Q: What chemical problem does this site pose for an antibody?

A: The target is a bacterial protein with a bifunctional deaminase-reductase C-terminal domain. The site mixes acidic and basic side chains on helices with hydrophobic patches and exposed loop backbone, so a binder has to accommodate charged and greasy surfaces side by side. All structures and verdicts on binding here are predictions, untested by experiment.

Q: We begin with an antibody Fv, its heavy chain (HC) and light chain (LC) each numbered sequentially. Residues without a chain label belong to the target.

Target: MHFQPDLNPNLNAITSCDENAIKVNNIPFASSIWVTPEGAVQTLTAHSIADLTGELFEAVSKATPEVVLIGTGVRQHFLHPVLLAPLTQARIGVECMSSDAACRTYNVLMSEGRRVLALILLPN

Starting Fv: VH: EVQLVESGGGLVQPGGSLRLSCAASGFTINDFFIHWVRQSPGKGLEWVARILPSDGSTRYADSVKGRFTISADTSKNTAYLQMNSLRAEDTAIYYCSRSPVYSLSSLDYWGQGTLVTVSS VL: DIQMTQSPILLSASVGDRVTITCRASQDIGNPVAWYQQRTNGSPRLLIYSAKNLQSGVPSRFSGSRSGTDFTLTISSLQPEDIADYYCQQSLVTPFTFGAGTKVEIK

In silico complex, binder last:
């Protein structure tokens, strides 16, 4: 899937997402990613929703985002509630959706100046 | 090369205190979770505590809450375990270990361990 | 707390044998299970993370798998240097918990 966000060279925009890579500013990442509008894109070793851990979500909470998007792969999946506890306790909004939808939603929120953090699993 | 080196173990009486150090090299502790895990014949491997040095957040096993404090000094690339009100059941080899923030939460490197003996 | 029940406690096998060690989680935890090797007088060494991923530098005769709440470490062809204790560990949530261990020896 290719996306056509407004390109701002100072912000991370997701430009494509398929089973092989997620591109941020046309730079391919052959892995799941952690992306925010500013800062370096982080690669994740998780291949599926079943790989996610509470420590990852504690680190997400530490980044103090306004909203968290979780792209769960090809289809939307629900997360084990224990994983979301750090975010819920910090009153950080979280939305689970397909990785395709997460990429689109991230670009919209990023372009609106929102402090969004997206964890996006490769859709494979 | 990644290394973790524990120090500060020894013999201490019940009710006493001891401070363990975990000196890291080959990586910056600020980028990892730092853990203490102990090993004893009676309880095997037991996770004790964890810190995320970047924000100072901590977690403790119930058996040590209120008695042990994990901390980090990023300028010295070192984590610490302050152990107070020590009990005989705290006798163990104490290992320092790390887990990556962005990976699958595995303890990928361990130090050599330091022995703590609590005995009257 | 999530309990990890490991079996067998002791495993004797010959060089070249296929060896399997199992852990059962007390509840569904997904994939966050690691396997460690500890040789006599040594520290634990990570072999497998997230149920099935081989850690860098670990021989390919080691593998891991998951079926529901059952996790298996396999050594396809046991070597003399594989004499050690082996532990599983869940890392879904704190407190992180370990199996009781399996001692592997050559008969």
């Amino acid at each position: 899937m290719h996306f056509q966000p407004d390109l701002n060279p100072n912000l991370n925009a997701i430009t494509s997402c398929d089973e092989n890579a997620i591109k941020v500013n046309n730079i391919p990442f052959a892995s799941s990613i952690w992306v925010t509008p500013e800062g370096a894109v982080q690669t994740l070793t998780a291949h599926s929703i079943a790989d996610l851990t509470g420590e990852l979500f504690e680190a997400v909470s530490k980044a103090t985002p306004e909203v968290v998007l979780i792209g769960t792969g090809v289809r939307q999946h629900f997360l084990h509630p224990v994983l979301l506890a750090p975010l819920t306790q910090a009153r950080i909004g979280v939305e689970c959706m397909s990785s395709d939808a997460a990429c689109r939603t991230y670009n919209v929120l990023m372009s609106e100046g929102r402090r969004v953090l997206a964890l996006i699993l490769l859709p494979n | 090369e990644v290394q973790l080196v524990e120090s500060g173990g020894g013999l201490v009486q019940p009710g006493g205190s001891l401070r363990l150090s975990c000196a890291a090299s080959g990586f910056t502790i600020n980028d990892f979770f730092i853990h203490w895990v102990r090993q004893s014949p009676g309880k095997g491997l037991e996770w004790v505590a964890r810190i995320l040095p970047s924000d100072g957040s901590t977690r403790y096993a119930d058996s040590v809450k209120g008695r042990f404090t994990i901390s980090a000094d990023t300028s010295k690339n070192t984590a610490y375990l302050q152990m107070n009100s020590l009990r005989a059941e705290d006798t163990a080899i104490y290992y320092c270990s790390r887990s990556p923030v962005y990976s699958l939460s595995s303890l990928d490197y361990w130090g050599q361990g330091t022995l703590v003996t609590v005995s009257s | 707390d999530i309990q990890m029940t490991q079996s067998p406690i002791l495993l004797s096998a010959s060089v070249g044998d296929r060896v399997t060690i199992t852990c059962r989680a007390s509840q569904d935890i997904g994939n966050p299970v690691a396997w460690y090797q500890q040789r006599t007088n040594g520290s634990p060494r990570l072999l497998i993370y997230s149920a099935k991923n081989l850690q860098s530098g670990v021989p390919s005769r080691f593998s891991g798998s998951r079926s529901g709440t059952d996790f298996t470490l396999t050594i396809s062809s046991l070597q003399p240097e594989d004499i050690a204790d082996y532990y599983c560990q869940q890392s879904l949530v704190t407190p992180f918990t370990f199996g009781a261990g399996t001692k592997v020896e050559i008969k």

How do the two meet?

A: HC Arg50 forms salt bridges with Glu55 and Glu58, and HC Arg59 also pairs with Glu58. The HC CDR3 loop lies against Trp34 and the stretch from Gln42 to Ala46. The LC covers Ala50, Asp51, Thr53 and Gly54 and reaches Val82 and Leu83.

Q: The first round combines HC L52D and HC Y102F. What happens?

A: The modelled interface improves, and this design becomes the current lead. HC Leu52 has no steady contact, whereas aspartate there forms a salt bridge with Lys62, which also gains a hydrogen bond from HC Ser57. HC Phe102 keeps the tyrosine's contacts with Trp34, Gln42 and Leu44, adds Leu56, and makes a backbone hydrogen bond with Thr45. Dropping the hydroxyl plausibly suits this largely hydrophobic patch, but the credit cannot be divided between the swaps.

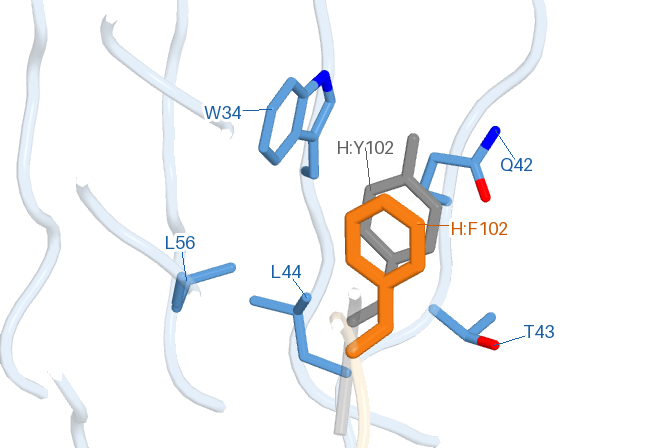
HC Y102F is shown beside Trp34, Gln42, Thr43, Leu44 and Leu56, with the old side chain gray, the new one orange and target residues blue. Dashes in these pictures mark polar contacts in a single prediction; a bond that most other predictions lack is treated as absent in the text.

Q: What about LC V33L?

A: The calculation sees little difference, so the current lead stays. Neither valine nor leucine at this CDR1 position makes lasting contact with the target.

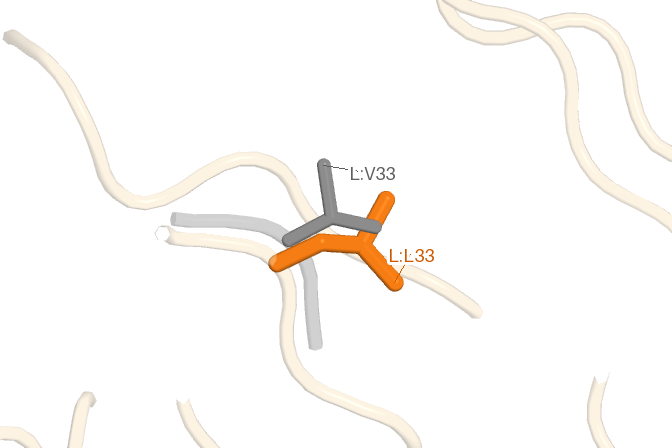
LC V33L is shown with no target residue near enough to draw.

Q: And HC D55F with LC V93A?

A: That design is expected to be a much weaker binder and is dropped. In the current lead HC Asp55 forms a salt bridge with Lys62; phenylalanine can only rest against the lysine. LC Ala93 still touches Val82, with less side chain to offer than valine. The backbone bond from HC Phe102 to Thr45 also goes. The lost charge pair is a likely cost, though either swap could contribute.

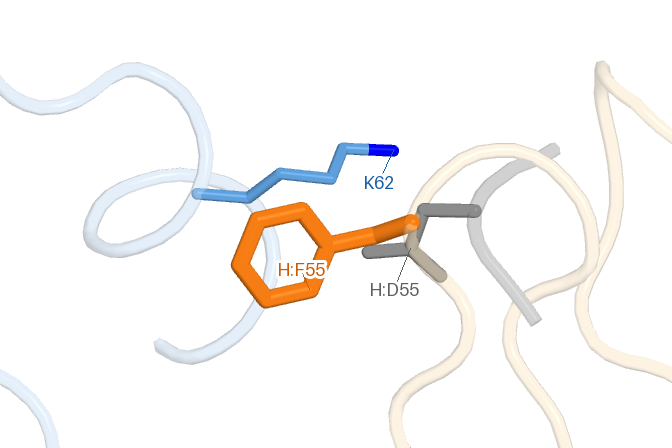
HC D55F is shown next to Lys62.

Q: How does HC R59Y fare alongside HC L104K?

A: The pair is strongly disfavored by the calculation. HC Tyr59 gives up the salt bridge to Glu58 and finds no replacement. HC Leu104 lies against Thr45, Ala46 and Asp51, with a backbone hydrogen bond to Thr45, while lysine only grazes Thr45 and does not pair with the nearby Asp51. The bonds from HC Phe102 to Thr45 and LC Ser50 to Asp51 disappear too. This spot may prefer nonpolar packing to a charge, but the swaps are not separated.

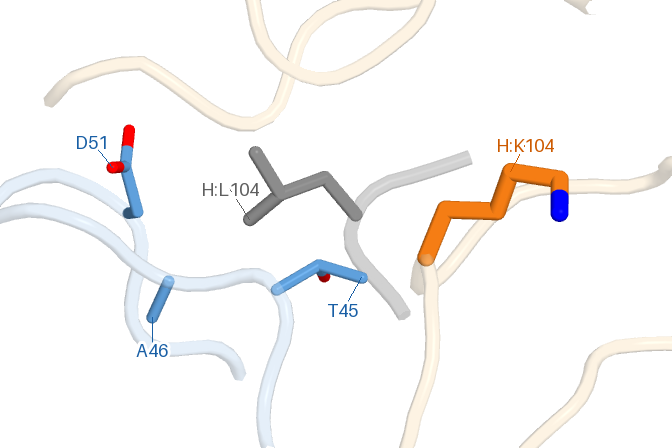
HC L104K is shown with Thr45, Ala46 and Asp51.

Q: Next come HC F102V and LC L92N.

A: The modelled interface deteriorates sharply. The complex cannot be placed with confidence, so there are no new contacts to read. Valine is much smaller than the ring at HC 102, and asparagine puts a polar group where LC Leu92 meets His80 and Val82 and bonds through its backbone to Gly54. Weakening both hydrophobic contacts at once may be too much.

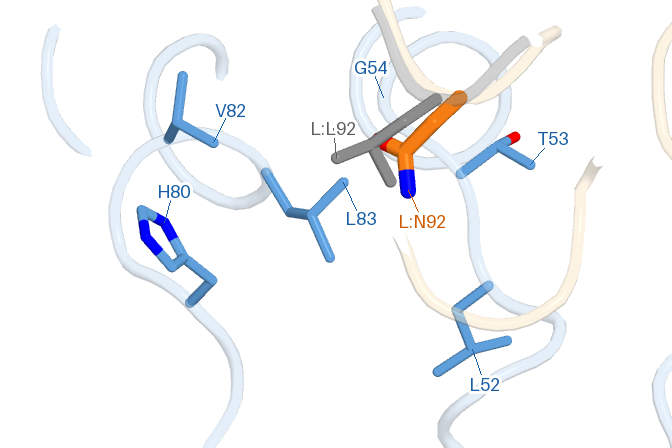
LC L92N is shown among Leu52, Thr53, Gly54, His80, Val82 and Leu83.

Q: What does LC F96Y do alone?

A: It is expected to give a weaker binder. Tyrosine keeps the ring against Glu55 and adds a hydrogen bond to it. However, HC Ser99 loses its own bond to Glu55, HC Arg50 stops packing against that residue, and HC Phe102 loses its backbone bond to Thr45. The hydroxyl seems to disturb a glutamate that already has good partners.

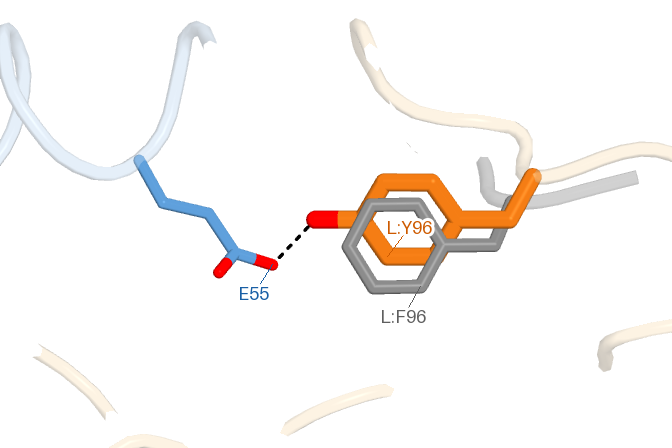
LC F96Y is shown beside Glu55.

Q: And HC R59S?

A: The prediction is essentially unchanged, and the current lead keeps its place. Serine loses the salt bridge to Glu58 and has no steady contact. That bridge therefore looks dispensable, perhaps because HC Arg50 also pairs with Glu58. Its loss alone is unlikely to explain the R59Y and L104K result.

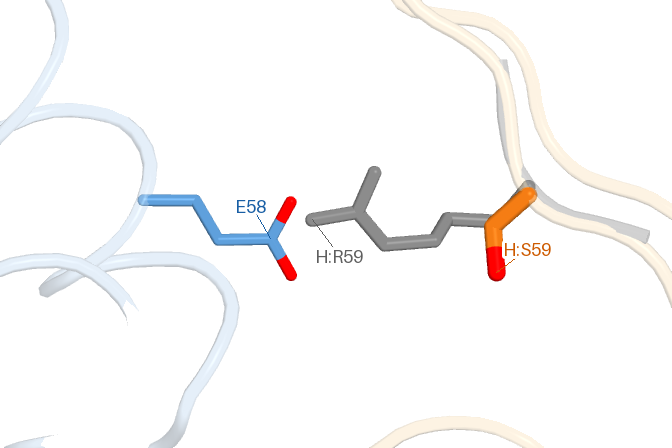
HC R59S is shown with Glu58.

Q: What follows from HC F102L?

A: The modelled interface holds about level, and phenylalanine stays. Leucine retains Trp34, Gln42 and Leu44 while losing Leu56 and the backbone bond to Thr45. Apparently this patch can accept a sizeable hydrophobic side chain without an aromatic ring.

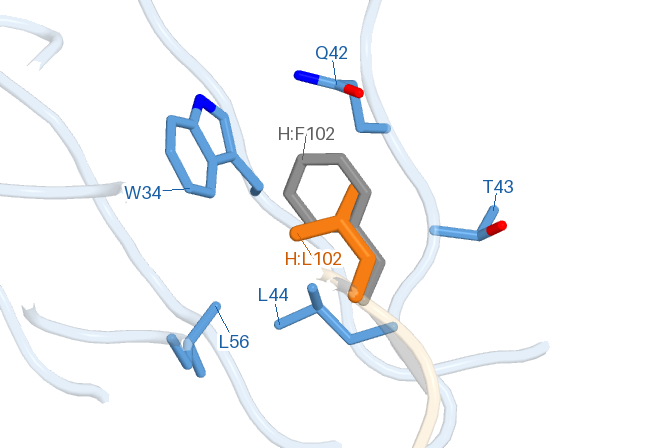
HC F102L is shown against Trp34, Gln42, Thr43, Leu44 and Leu56.

Q: Suppose HC S103V comes with HC L104D.

A: The calculation disfavors that heavily. HC Ser103 only brushes Thr45, while valine packs against Leu44 and Ala46 and makes a backbone hydrogen bond to Thr53. But aspartate at HC 104 keeps none of the leucine's contacts, possibly repelled by Asp51. HC Phe102 also leaves Leu44, and HC Ser99 loses Glu55. Both designs with a charge at HC 104 do badly, although each carries another swap.

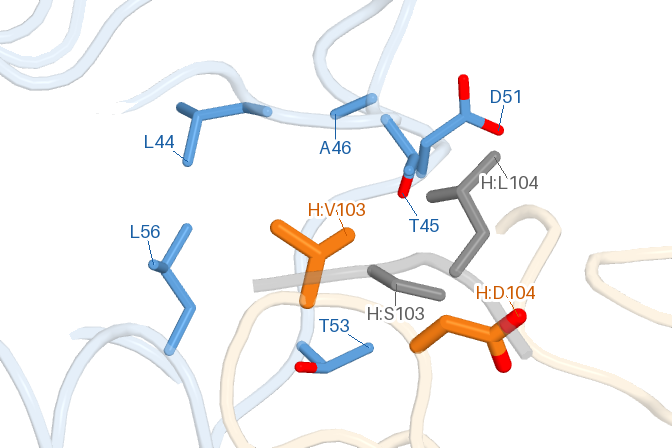
HC S103V and L104D are shown with Leu44, Thr45, Ala46, Asp51, Thr53 and Leu56, the old binder overlaid on the new pose.

Q: How about HC F102I with LC G30I?

A: A far weaker binder is expected. HC Ile102 keeps and loses the same contacts as the tolerated leucine. LC Ile30 presses against Ala50 and His80, where glycine hardly reaches Ala50. These contacts do not explain the drop. Isoleucine branches close to the backbone and might strain either loop.

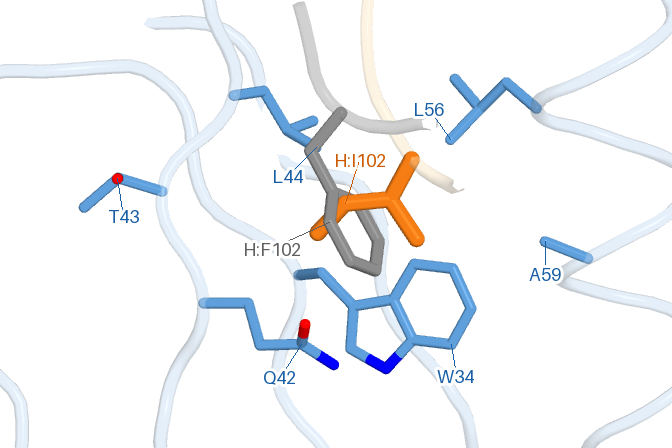
HC F102I is shown with Trp34, Gln42, Thr43, Leu44, Leu56 and Ala59.

Q: And HC R59L with LC V93M?

A: Here the modelled interface deteriorates greatly. HC Leu59 trades the salt bridge for a glancing touch on Glu58. LC Met93 meets Val82 as valine does, but neighboring LC Leu92 loses His80. Since serine shows the bridge can go, the trouble may be the longer methionine or a hydrophobic leucine beside a charged residue.

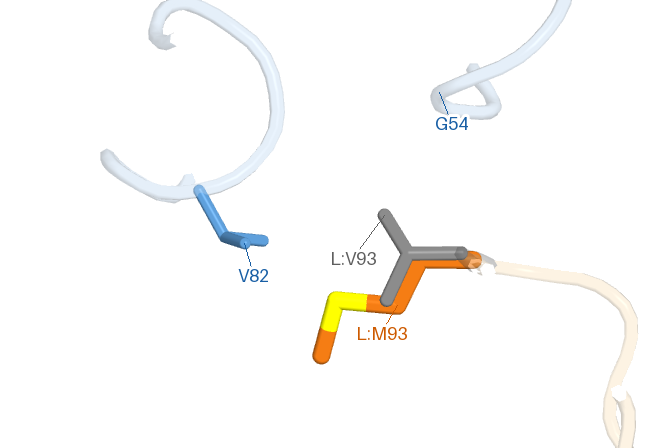
LC V93M is shown near Gly54 and Val82.

Q: What does the round with LC G30S show?

A: This swap is favored by the calculation and joins L52D and Y102F in the current lead. Serine turns glycine's faint touch on Ala50 into steady packing, although LC Ser50 loses its hydrogen bond to Asp51. A small side chain may fill the gap and steady the loop without isoleucine's bulk.

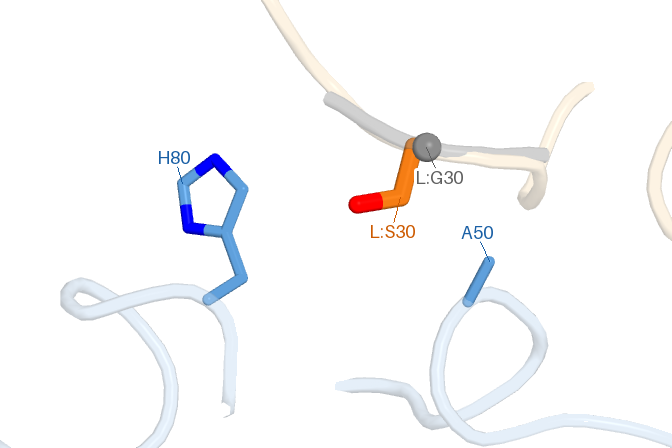
LC G30S is shown beside Ala50 and His80.

Q: What does LC V33L do on this background?

A: Predicted binding again stays about the same, and the swap is not kept. Neither side chain engages the target. LC Leu92 loses a contact with Leu83, at no evident cost.

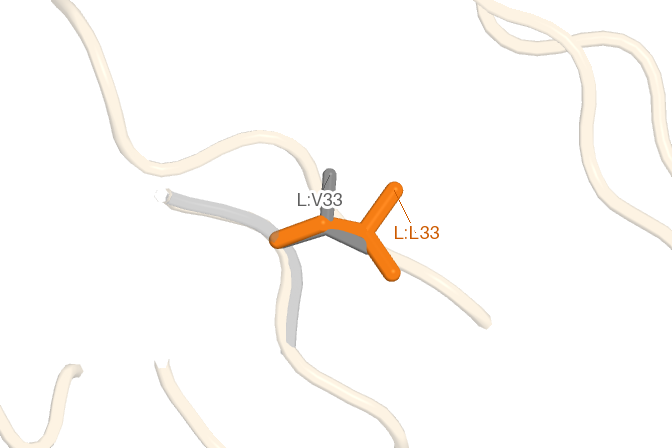
LC V33L is shown again without any target residue in drawing range.

Q: And HC P100D?

A: It is expected to make a stronger binder and becomes the current lead. HC Pro100 scarcely touches Glu55, and aspartate has no steady target contact, so the benefit looks indirect. HC Val101 now packs against Glu55, HC Phe102 gains further backbone hydrogen bonding to Thr45, and LC Ser50 recovers Asp51, while LC Leu92 loses Leu83. Removing proline's constraint may let the CDR3 loop settle more closely.

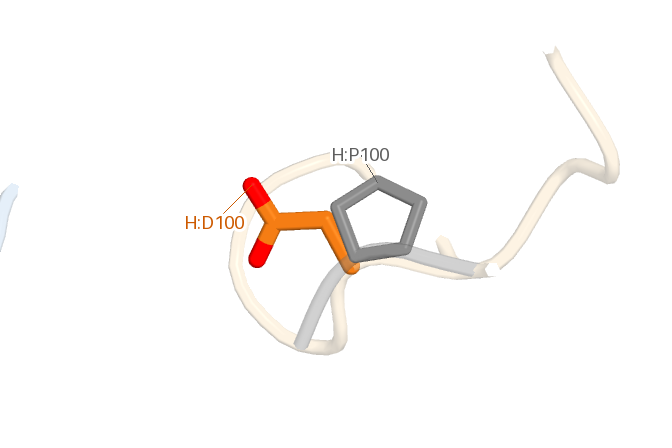
HC P100D is shown with no target residue close enough to appear.

Q: Which design is best overall?

A: The one carrying HC L52D, P100D and Y102F with LC G30S. Its interface is confidently modelled, and it is expected to be a much stronger binder than the starting Fv.

Final Fv: VH: EVQLVESGGGLVQPGGSLRLSCAASGFTINDFFIHWVRQSPGKGLEWVARIDPSDGSTRYADSVKGRFTISADTSKNTAYLQMNSLRAEDTAIYYCSRSDVFSLSSLDYWGQGTLVTVSS VL: DIQMTQSPILLSASVGDRVTITCRASQDISNPVAWYQQRTNGSPRLLIYSAKNLQSGVPSRFSGSRSGTDFTLTISSLQPEDIADYYCQQSLVTPFTFGAGTKVEIK

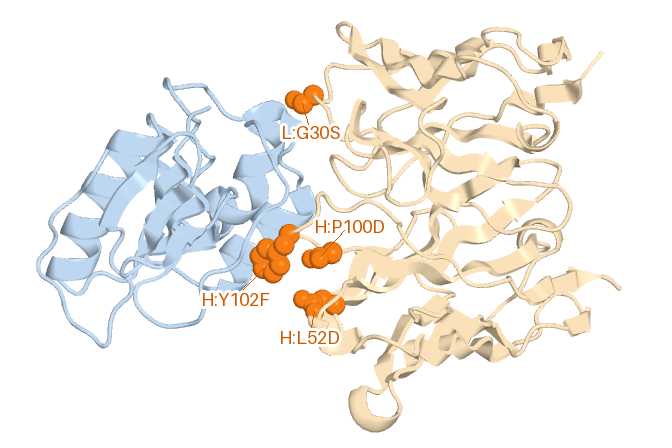
The whole final complex is shown with the target pale blue, the binder pale orange and the changed side chains as orange spheres.

Q: So what does this target want from a binder?

A: The predictions favor acidic side chains at HC 52 and 55 around Lys62. They favor leaving Glu55 with HC Arg50, HC Ser99 and LC Phe96, without an added hydroxyl on that ring. The Trp34 and Leu44 patch takes phenylalanine or leucine at HC 102. The best models also keep HC Leu104 by Thr45 and Ala46, and LC Leu92 and Val93 by Val82. Serine suits LC 30 and aspartate suits HC 100, while HC 59 tolerates serine and LC 33 tolerates leucine.

Charges at HC 104, valine or isoleucine at HC 102, bulk at LC 30, and loss of HC Asp55 or LC Leu92 all appear in strongly disfavored designs, as do tyrosine or leucine at HC 59 and alanine or methionine at LC 93. Each comes paired with another swap, so these are cautions rather than individual verdicts.